Biochemist: What surface does the binder cover on this target, a DUF1508 domain-containing protein from Actinomadura?

The target sequence is MRFQRYRTSDGQISWRFLTANHRLVALSPQGFPDEEHAAAAIRVVQLNAASASMDFSSDRGGMWTWAMRLEQVVVAISAHPYGRRREADSAAGRFRLQAAEARLDPWVAGRGEQRPRRRPVVLDC

The starting minibinder is QSYRRYRLSAKQYAKFLKLLARVLFREAERAKREGRDAGEAEEVARELLRALRDYRRYSDRLRRA

Structure prediction before any mutation:
Amino acid sequence: MRFQRYRTSDGQISWRFLTANHRLVALSPQGFPDEEHAAAAIRVVQLNAASASMDFSSDRGGMWTWAMRLEQVVVAISAHPYGRRREADSAAGRFRLQAAEARLDPWVAGRGEQRPRRRPVVLDC
Amino acid sequence: QSYRRYRLSAKQYAKFLKLLARVLFREAERAKREGRDAGEAEEVARELLRALRDYRRYSDRLRRA
């Protein structure tokens, strides 16, 4: 389990949370100006995951997502929807435990969307 | 299908950075009480406060440009 920073097509830095098999589990809720901002945001998640709140949302298609929140701010989101609320709940619980123990990969300049894109749709505010 | 990311305004992002720094300072205090090293949490919190200052200057320049 690891956090990995990468550059998105808009030039911002984002982070993703990957399993050992490179499966995408979680994403940053927004982009960051540089890799140092992203690293600090990851440390906040690592250090506070055990006490963070989890919010669950559904869409009109009955798909569920989770978001991890500290106080008033979302700090991580699910990378995938789930067909049932129970599945999203279980996935959020696993992420909470895994995030606390996961490492941050070294920053690699030029790392981008080298694999097929799995980024969620960015919601307009 | 309903992956949710959101974009923050400059003001919201500044609040986000302040919250992160506050959270890290609280973690540093917890680490000290538990006899763990607090230096990393404090250093990252200070980095966030520097980044907040720099982001505000950058954001101001973009508005004037």

Structural biologist: One face of a helix, with neighbouring strands and loops, mixing nonpolar and charged side chains. All structures and binding changes here are computed, not measured in the lab.

Biochemist: Call the running best the template. Were the binder to carry p.Leu20Thr, in its first helix, how would it fare against the starting design?

Structural biologist: Likely on par. Neither sequence settles into a reliable pose, so there are no contacts by which to judge the smaller, more polar threonine. The template stays.

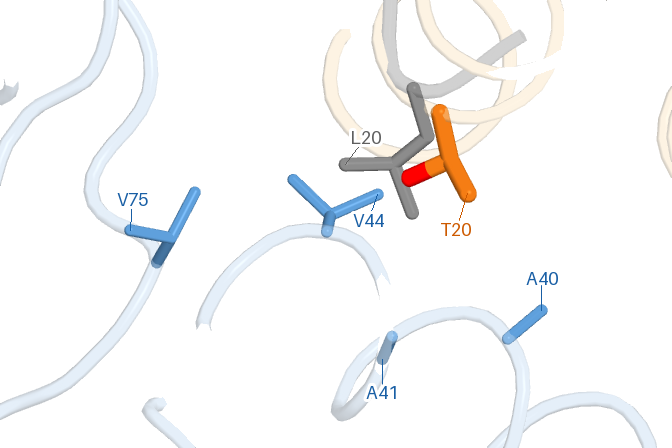
Binder edit p.Leu20Thr near target Ala40, Ala41, Val44 and Val75, with the old side chain gray, the new one orange and target residues blue. These views use one predicted model apiece and draw its polar contacts as dashes; the text counts only contacts that most of the models share.

Biochemist: Should I expect p.Ala51Leu, in the second helix, to leave binding intact or change it?

Structural biologist: Expect a large change for the better. The binder now has a defined pose, with its Leu51 against target Glu36 and His37. Leucine presumably reaches the glutamate's carbon chain and the histidine ring where alanine is too short. This becomes the template.

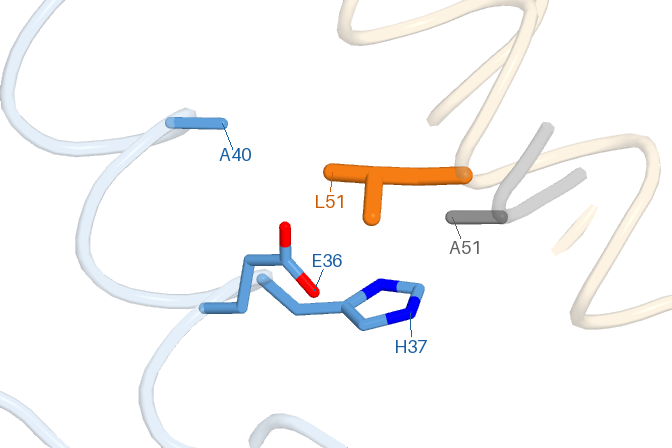
Binder edit p.Ala51Leu beside target Glu36, His37 and Ala40.

Biochemist: How would binding shift if the binder took on p.Tyr55Leu, a turn further along?

Structural biologist: It would likely weaken. Binder Tyr55 rests on target Pro33, whereas leucine finds no lasting partner. Aromatic rings stack well on proline, which may be what leucine lacks. We keep tyrosine.

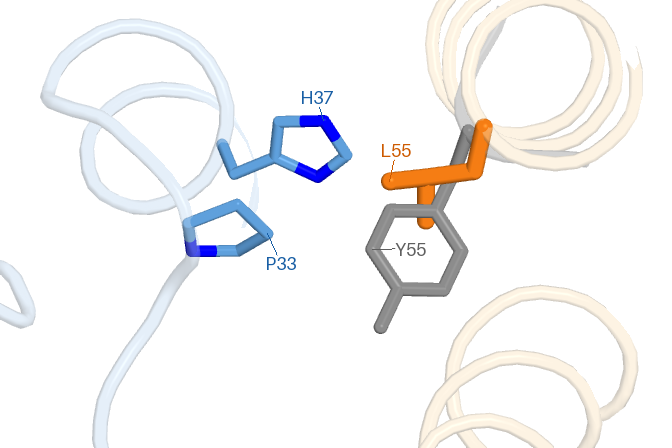
Binder edit p.Tyr55Leu near target Pro33 and His37.

Biochemist: Would it bind better or worse after p.Arg7Ala, p.Val23Ile and p.Leu51Met?

Structural biologist: Neither, it should be similar. The binder's loop gives up the salt bridge from Arg7 to target Asp10. Its Ile23 meets target Leu70 and Glu71 as valine does, and its Met51 covers target Glu36 and His37 while adding Ala40. Another long nonpolar side chain seems acceptable at 51. The template is unchanged.

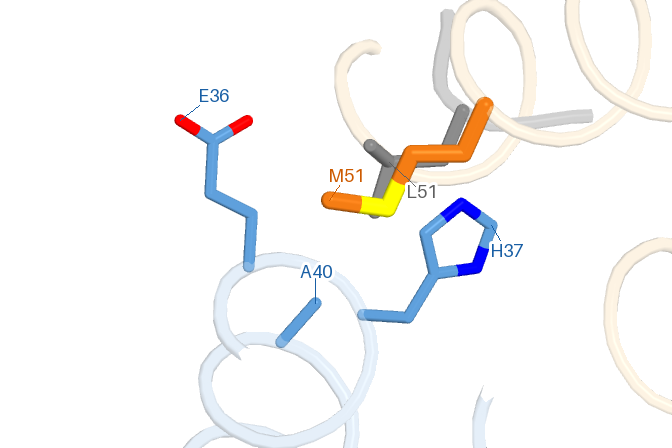
Binder edit p.Leu51Met with target Glu36, His37 and Ala40.

Biochemist: Could p.Glu40Gln, p.Val44Lys and p.Tyr55Arg give the binder a tighter hold?

Structural biologist: No, a far looser hold is predicted. In the template's second helix, Glu40 pairs with target Arg43, and both it and binder Val44 touch target Leu47. In the variant the binder moves, its Gln40 and Arg55 have no stable partners, and its Lys44 pairs with target Glu36. Making the helix more positive near target Arg43 may hurt, as may losing the ring on target Pro33. None is kept.

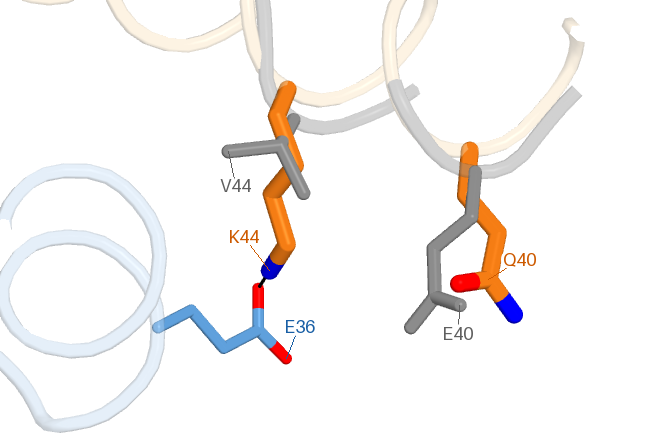
Binder edits p.Val44Lys and p.Glu40Gln with target Glu36, the old binder laid onto the new pose.

Biochemist: With p.Leu19Ala, p.Arg26Tyr and p.Leu48Met, how would it compare with the template?

Structural biologist: Likely level. In the first helix, Ala19 only grazes target Val73, where leucine covers both that and target Gln72. Binder Tyr26 still leans on target Glu71 but cannot form arginine's salt bridge. In the second helix, Met48 sits more firmly on target Ala40 than leucine does. Losses and gains may cancel, and the template stands.

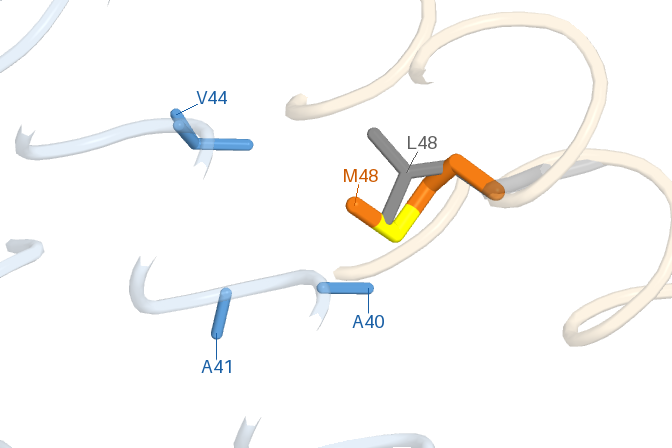
Binder edit p.Leu48Met near target Ala40, Ala41 and Val44.

Biochemist: Should I expect p.Tyr3His, p.Val23Ile and p.Ala41Phe to change binding?

Structural biologist: Yes, for the better, by the prediction. Binder Phe41 lies against target Leu47, which alanine only brushes, and a ring suits that nonpolar partner. Binder Ile23 keeps valine's contacts. In the opening loop, His3 retains only target Ile77 from tyrosine's broader patch, while binder Arg5 gains a hydrogen bond to the backbone of target Gln30. No edit can be credited alone, and all three enter the template.

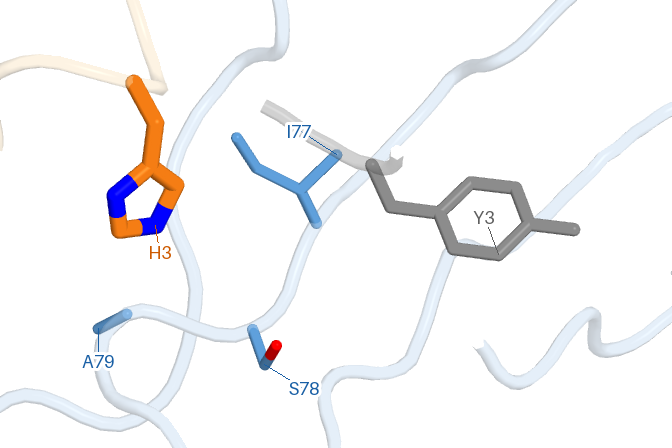
Binder edit p.Tyr3His near target Ile77, Ser78 and Ala79, the old binder laid onto the new pose.

Biochemist: How would binding respond to p.Tyr6Gly, p.Leu19Gln and p.Glu27Asn?

Structural biologist: It would probably not shift. Binder Tyr6 only skims the target loop from Pro29 to Gly31, so glycine has little to lose. Binder Gln19 keeps target Val73 but not Gln72. Binder Asn27 hydrogen-bonds to target Asn48, which glutamate hardly reaches, yet there is no net gain. The template stays.

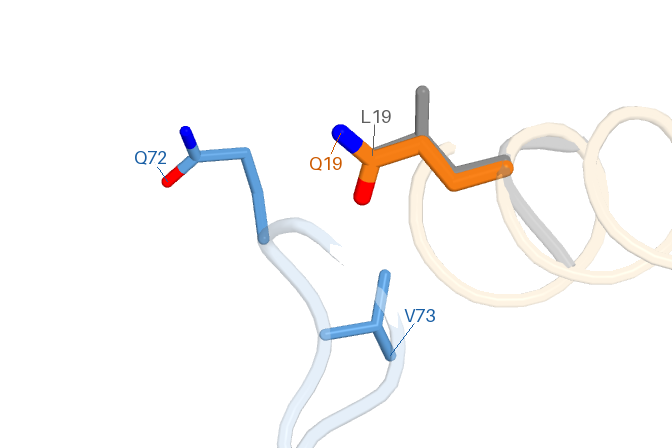
Binder edit p.Leu19Gln beside target Gln72 and Val73.

Biochemist: Better or worse after p.Leu19Gln, p.Glu40Asp and p.Val44Leu?

Structural biologist: Neither, it should bind similarly. Here binder Gln19 keeps both of leucine's partners. The shorter Asp40 still touches target Leu47 but loses the salt bridge to target Arg43. Binder Leu44 stays on that arginine and trades target Leu47 for target Ala40 and Val44. Preserving charge and nonpolar character in the second helix may be enough. Nothing carries forward.

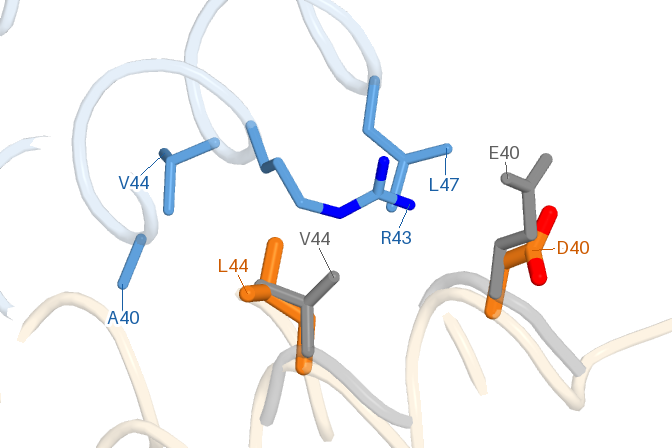
Binder edits p.Val44Leu and p.Glu40Asp with target Ala40, Arg43, Val44 and Leu47.

Biochemist: Could p.Phe16Tyr, in the first helix, tighten the hold?

Structural biologist: No, the modelled hold stays similar. Either ring nestles against target Gln30, Phe32 and Val73, and the added hydroxyl brings no new partner. Phenylalanine remains.

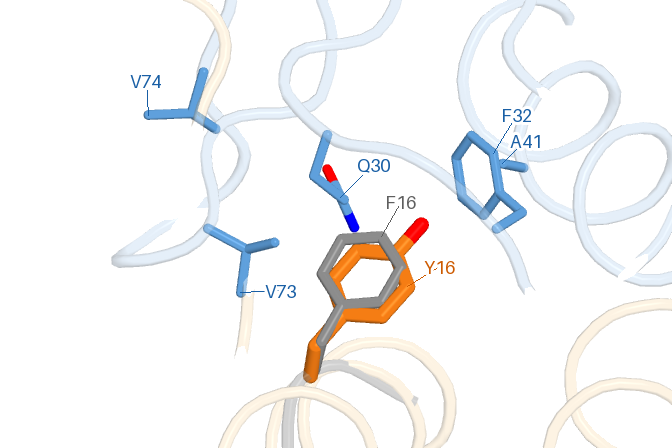
Binder edit p.Phe16Tyr among target Gln30, Phe32, Ala41, Val73 and Val74.

Biochemist: Were the binder to carry p.Glu40Asp, p.Val44Leu and p.Glu47Leu, how would it fare?

Structural biologist: Likely far worse. Binder Glu47 sits near the like-charged target Glu36, so replacing it looks attractive, and the new leucine does contact target Glu36 and His37. But the binder is displaced. Its Asp40 pairs with target Arg43, yet positions 40 and 44 both leave target Leu47, and its Tyr13 leaves target Phe32. The other two edits are tolerated alongside p.Leu19Gln, so suspicion falls on p.Glu47Leu, without proof. The template stands.

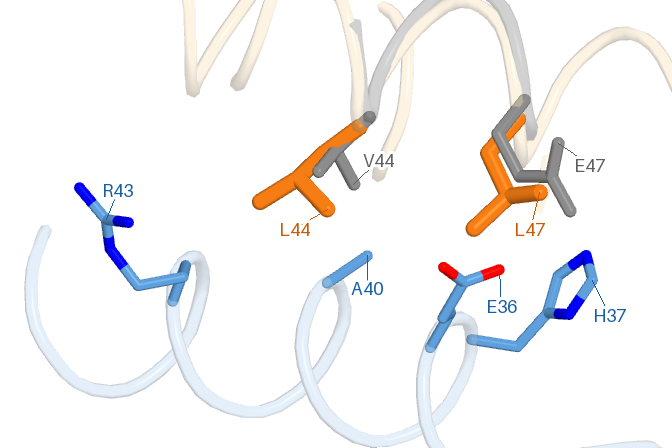
Binder edits p.Val44Leu and p.Glu47Leu with target Glu36, His37, Ala40 and Arg43, the old binder laid onto the new pose.

Biochemist: Should I expect p.Tyr6Gly, p.Phe16Tyr and p.Glu40Asp to leave binding intact or alter it?

Structural biologist: Expect it intact. Binder Gly6 makes a backbone hydrogen bond with target Pro29, and binder Tyr16 keeps target Phe32 and Val73 but not Gln30. Binder Asp40 again lacks the bridge to target Arg43, so that pairing seems dispensable. We keep the template.

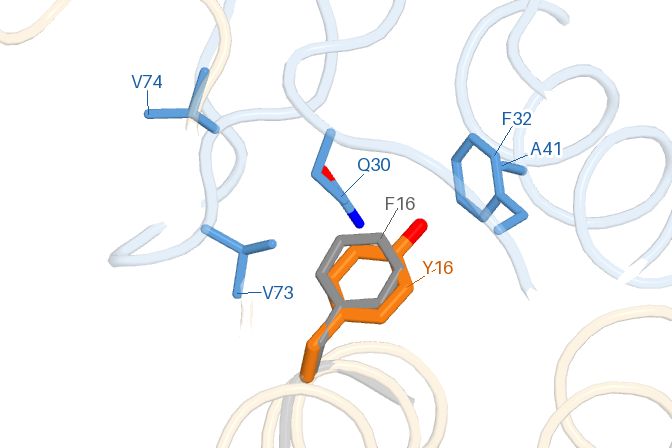
Binder edit p.Phe16Tyr with target Gln30, Phe32, Ala41, Val73 and Val74.

Biochemist: How would binding shift with p.Tyr13Arg, p.Leu24Arg and p.Leu51Ala?

Structural biologist: It would likely weaken sharply, with no credible pose left. In the template's first helix, Tyr13 lies against target Phe32, Pro33 and His37, hydrogen-bonding to the histidine, and Leu24 covers target Val44. Arginine seems a poor match for such largely nonpolar sites, but undoing the helpful leucine at binder position 51 might suffice by itself. The variant is dropped.

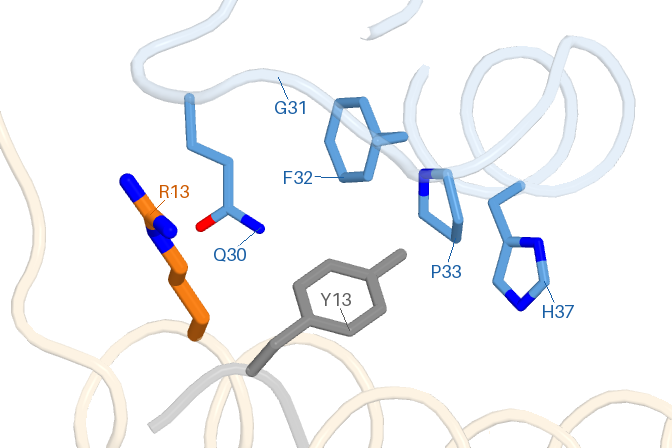
Binder edit p.Tyr13Arg near target Gln30, Gly31, Phe32, Pro33 and His37.

Biochemist: Would it bind better or worse after p.Arg4Phe, in the opening loop?

Structural biologist: Neither, it should be similar. The arginine just grazes target Pro29 and Ile77, while phenylalanine finds target Leu123. That nonpolar contact may be too peripheral to matter. The template stays.

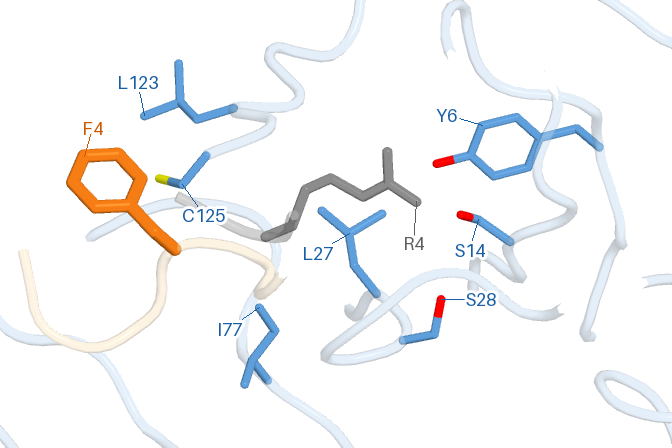
Binder edit p.Arg4Phe near target Leu27, Ser28, Ile77 and Leu123.

Biochemist: Could p.Tyr13Arg, p.Phe16Thr and p.Phe41Trp give a tighter hold?

Structural biologist: No, the predicted hold is much looser, in a different pose. Binder Arg13 merely brushes target Gln30. Binder Thr16 hydrogen-bonds to that glutamine and keeps target Val73, but neither residue now covers target Phe32. Binder Trp41 meets target Arg43 instead of Leu47. With binder Leu51 still present, losing the first helix's rings is a plausible cause, though tryptophan's bulk could contribute. None is kept.

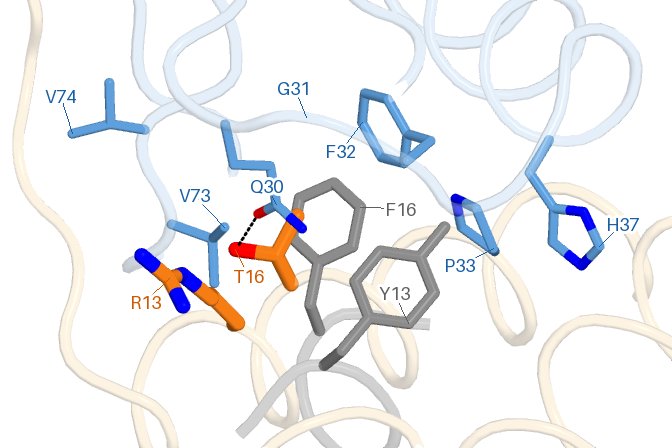
Binder edits p.Phe16Thr and p.Tyr13Arg with target Gln30, Phe32, Pro33, His37 and Val73.

Biochemist: How would a variant with p.Gln1His, p.Leu8Phe and p.Ile23Phe fare?

Structural biologist: Likely on par with the template, which we retain. Neither residue at the binder's tip engages the target, and its loop residue Phe8 rests on target Gln30 as leucine does. Binder Phe23 adds target Asn48 to Leu70 and Glu71, while binder Leu20 gains target Val75 and binder Leu24 loses target Val44. The extra bulk seems just to redistribute packing.

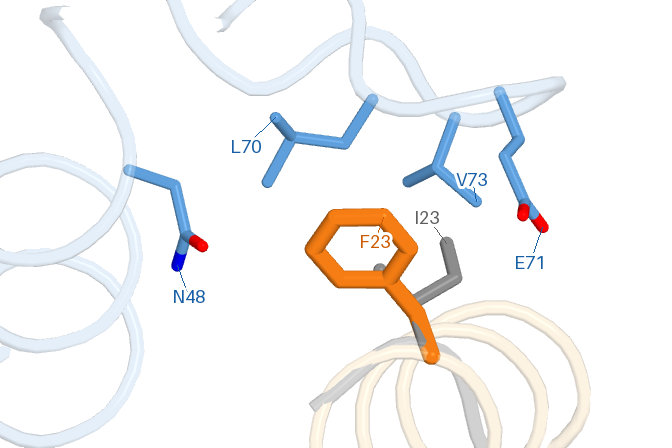
Binder edit p.Ile23Phe with target Asn48, Leu70, Glu71 and Val73.

Biochemist: Should I expect p.Arg7Lys, p.Arg26His and p.Glu40Phe to change binding?

Structural biologist: Yes, expect it to be far worse. The salt bridges from these positions to target Asp10, Glu71 and Arg43 all vanish. Binder Lys7 scarcely reaches the aspartate, its His26 and Phe40 hold nothing, and the whole binder slips. Each bridge is lost in other variants without evident harm, so the cost may be cumulative, or come from removing the acid at 40. The template stands.

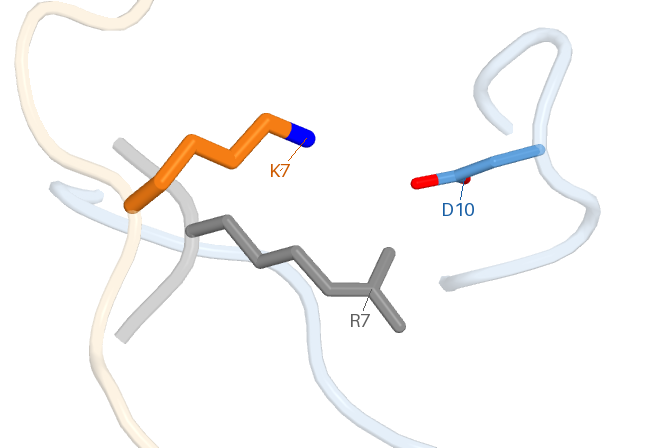
Binder edit p.Arg7Lys near target Asp10, the old binder laid onto the new pose.

Biochemist: How would binding shift with p.Ile23Tyr?

Structural biologist: It would probably not move. Tyrosine covers target Leu70 and Glu71 as isoleucine does. As with phenylalanine here, binder Leu20 gains target Val75 and binder Leu24 loses target Val44. The site seems to accept a ring without rewarding it, so isoleucine stays.

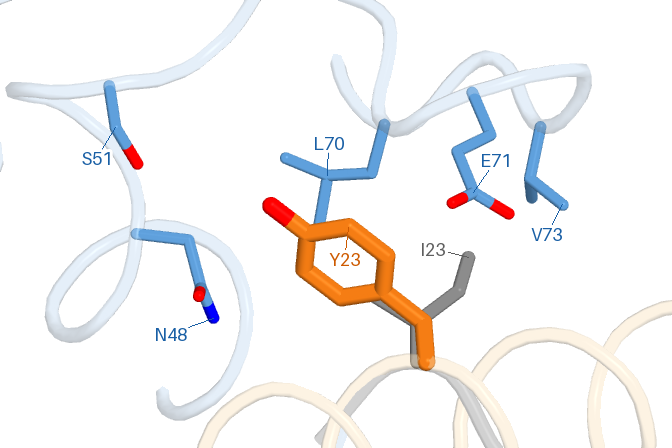
Binder edit p.Ile23Tyr near target Asn48, Ser51, Leu70, Glu71 and Val73.

Biochemist: Which design comes out best overall?

Structural biologist: The template carrying p.Tyr3His, p.Val23Ile, p.Ala41Phe and p.Ala51Leu. It is predicted to bind far better than the start, with a confidently modelled interface.

Its sequence is QSHRRYRLSAKQYAKFLKLLARILFREAERAKREGRDAGEFEEVARELLRLLRDYRRYSDRLRRA

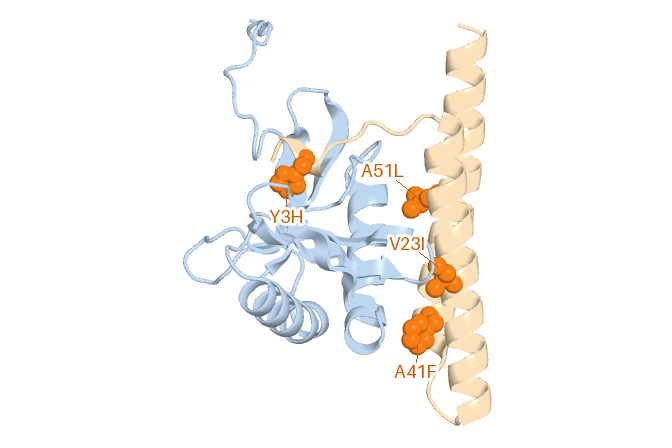
The whole final complex, with the target pale blue, the binder pale orange and side chains that differ from the start as orange spheres.

Biochemist: So what does this target want from a binder?

Structural biologist: The predictions most clearly favor a long nonpolar side chain, leucine or methionine, at binder position 51 against target Glu36 and His37, and tyrosine over leucine at 55 on target Pro33. Evidence from combined edits also favors rings at binder positions 13 and 16 around target Phe32, phenylalanine at 41 by target Leu47, and valine or leucine at 44 with an acid at 40 near target Arg43. Binder Leu20 and Leu24 cover target Val44, though their importance is less clear, while positions 4, 6, 19 and 23 appear permissive.

The predictions argue against shrinking binder position 51, stripping its aromatic rings, putting positive charge along the second helix's contact face, or giving up the salt bridges together. They also suggest caution in replacing binder Glu47, despite its like-charged neighbour, since a new local contact can come with a displaced binder and weaker predicted binding.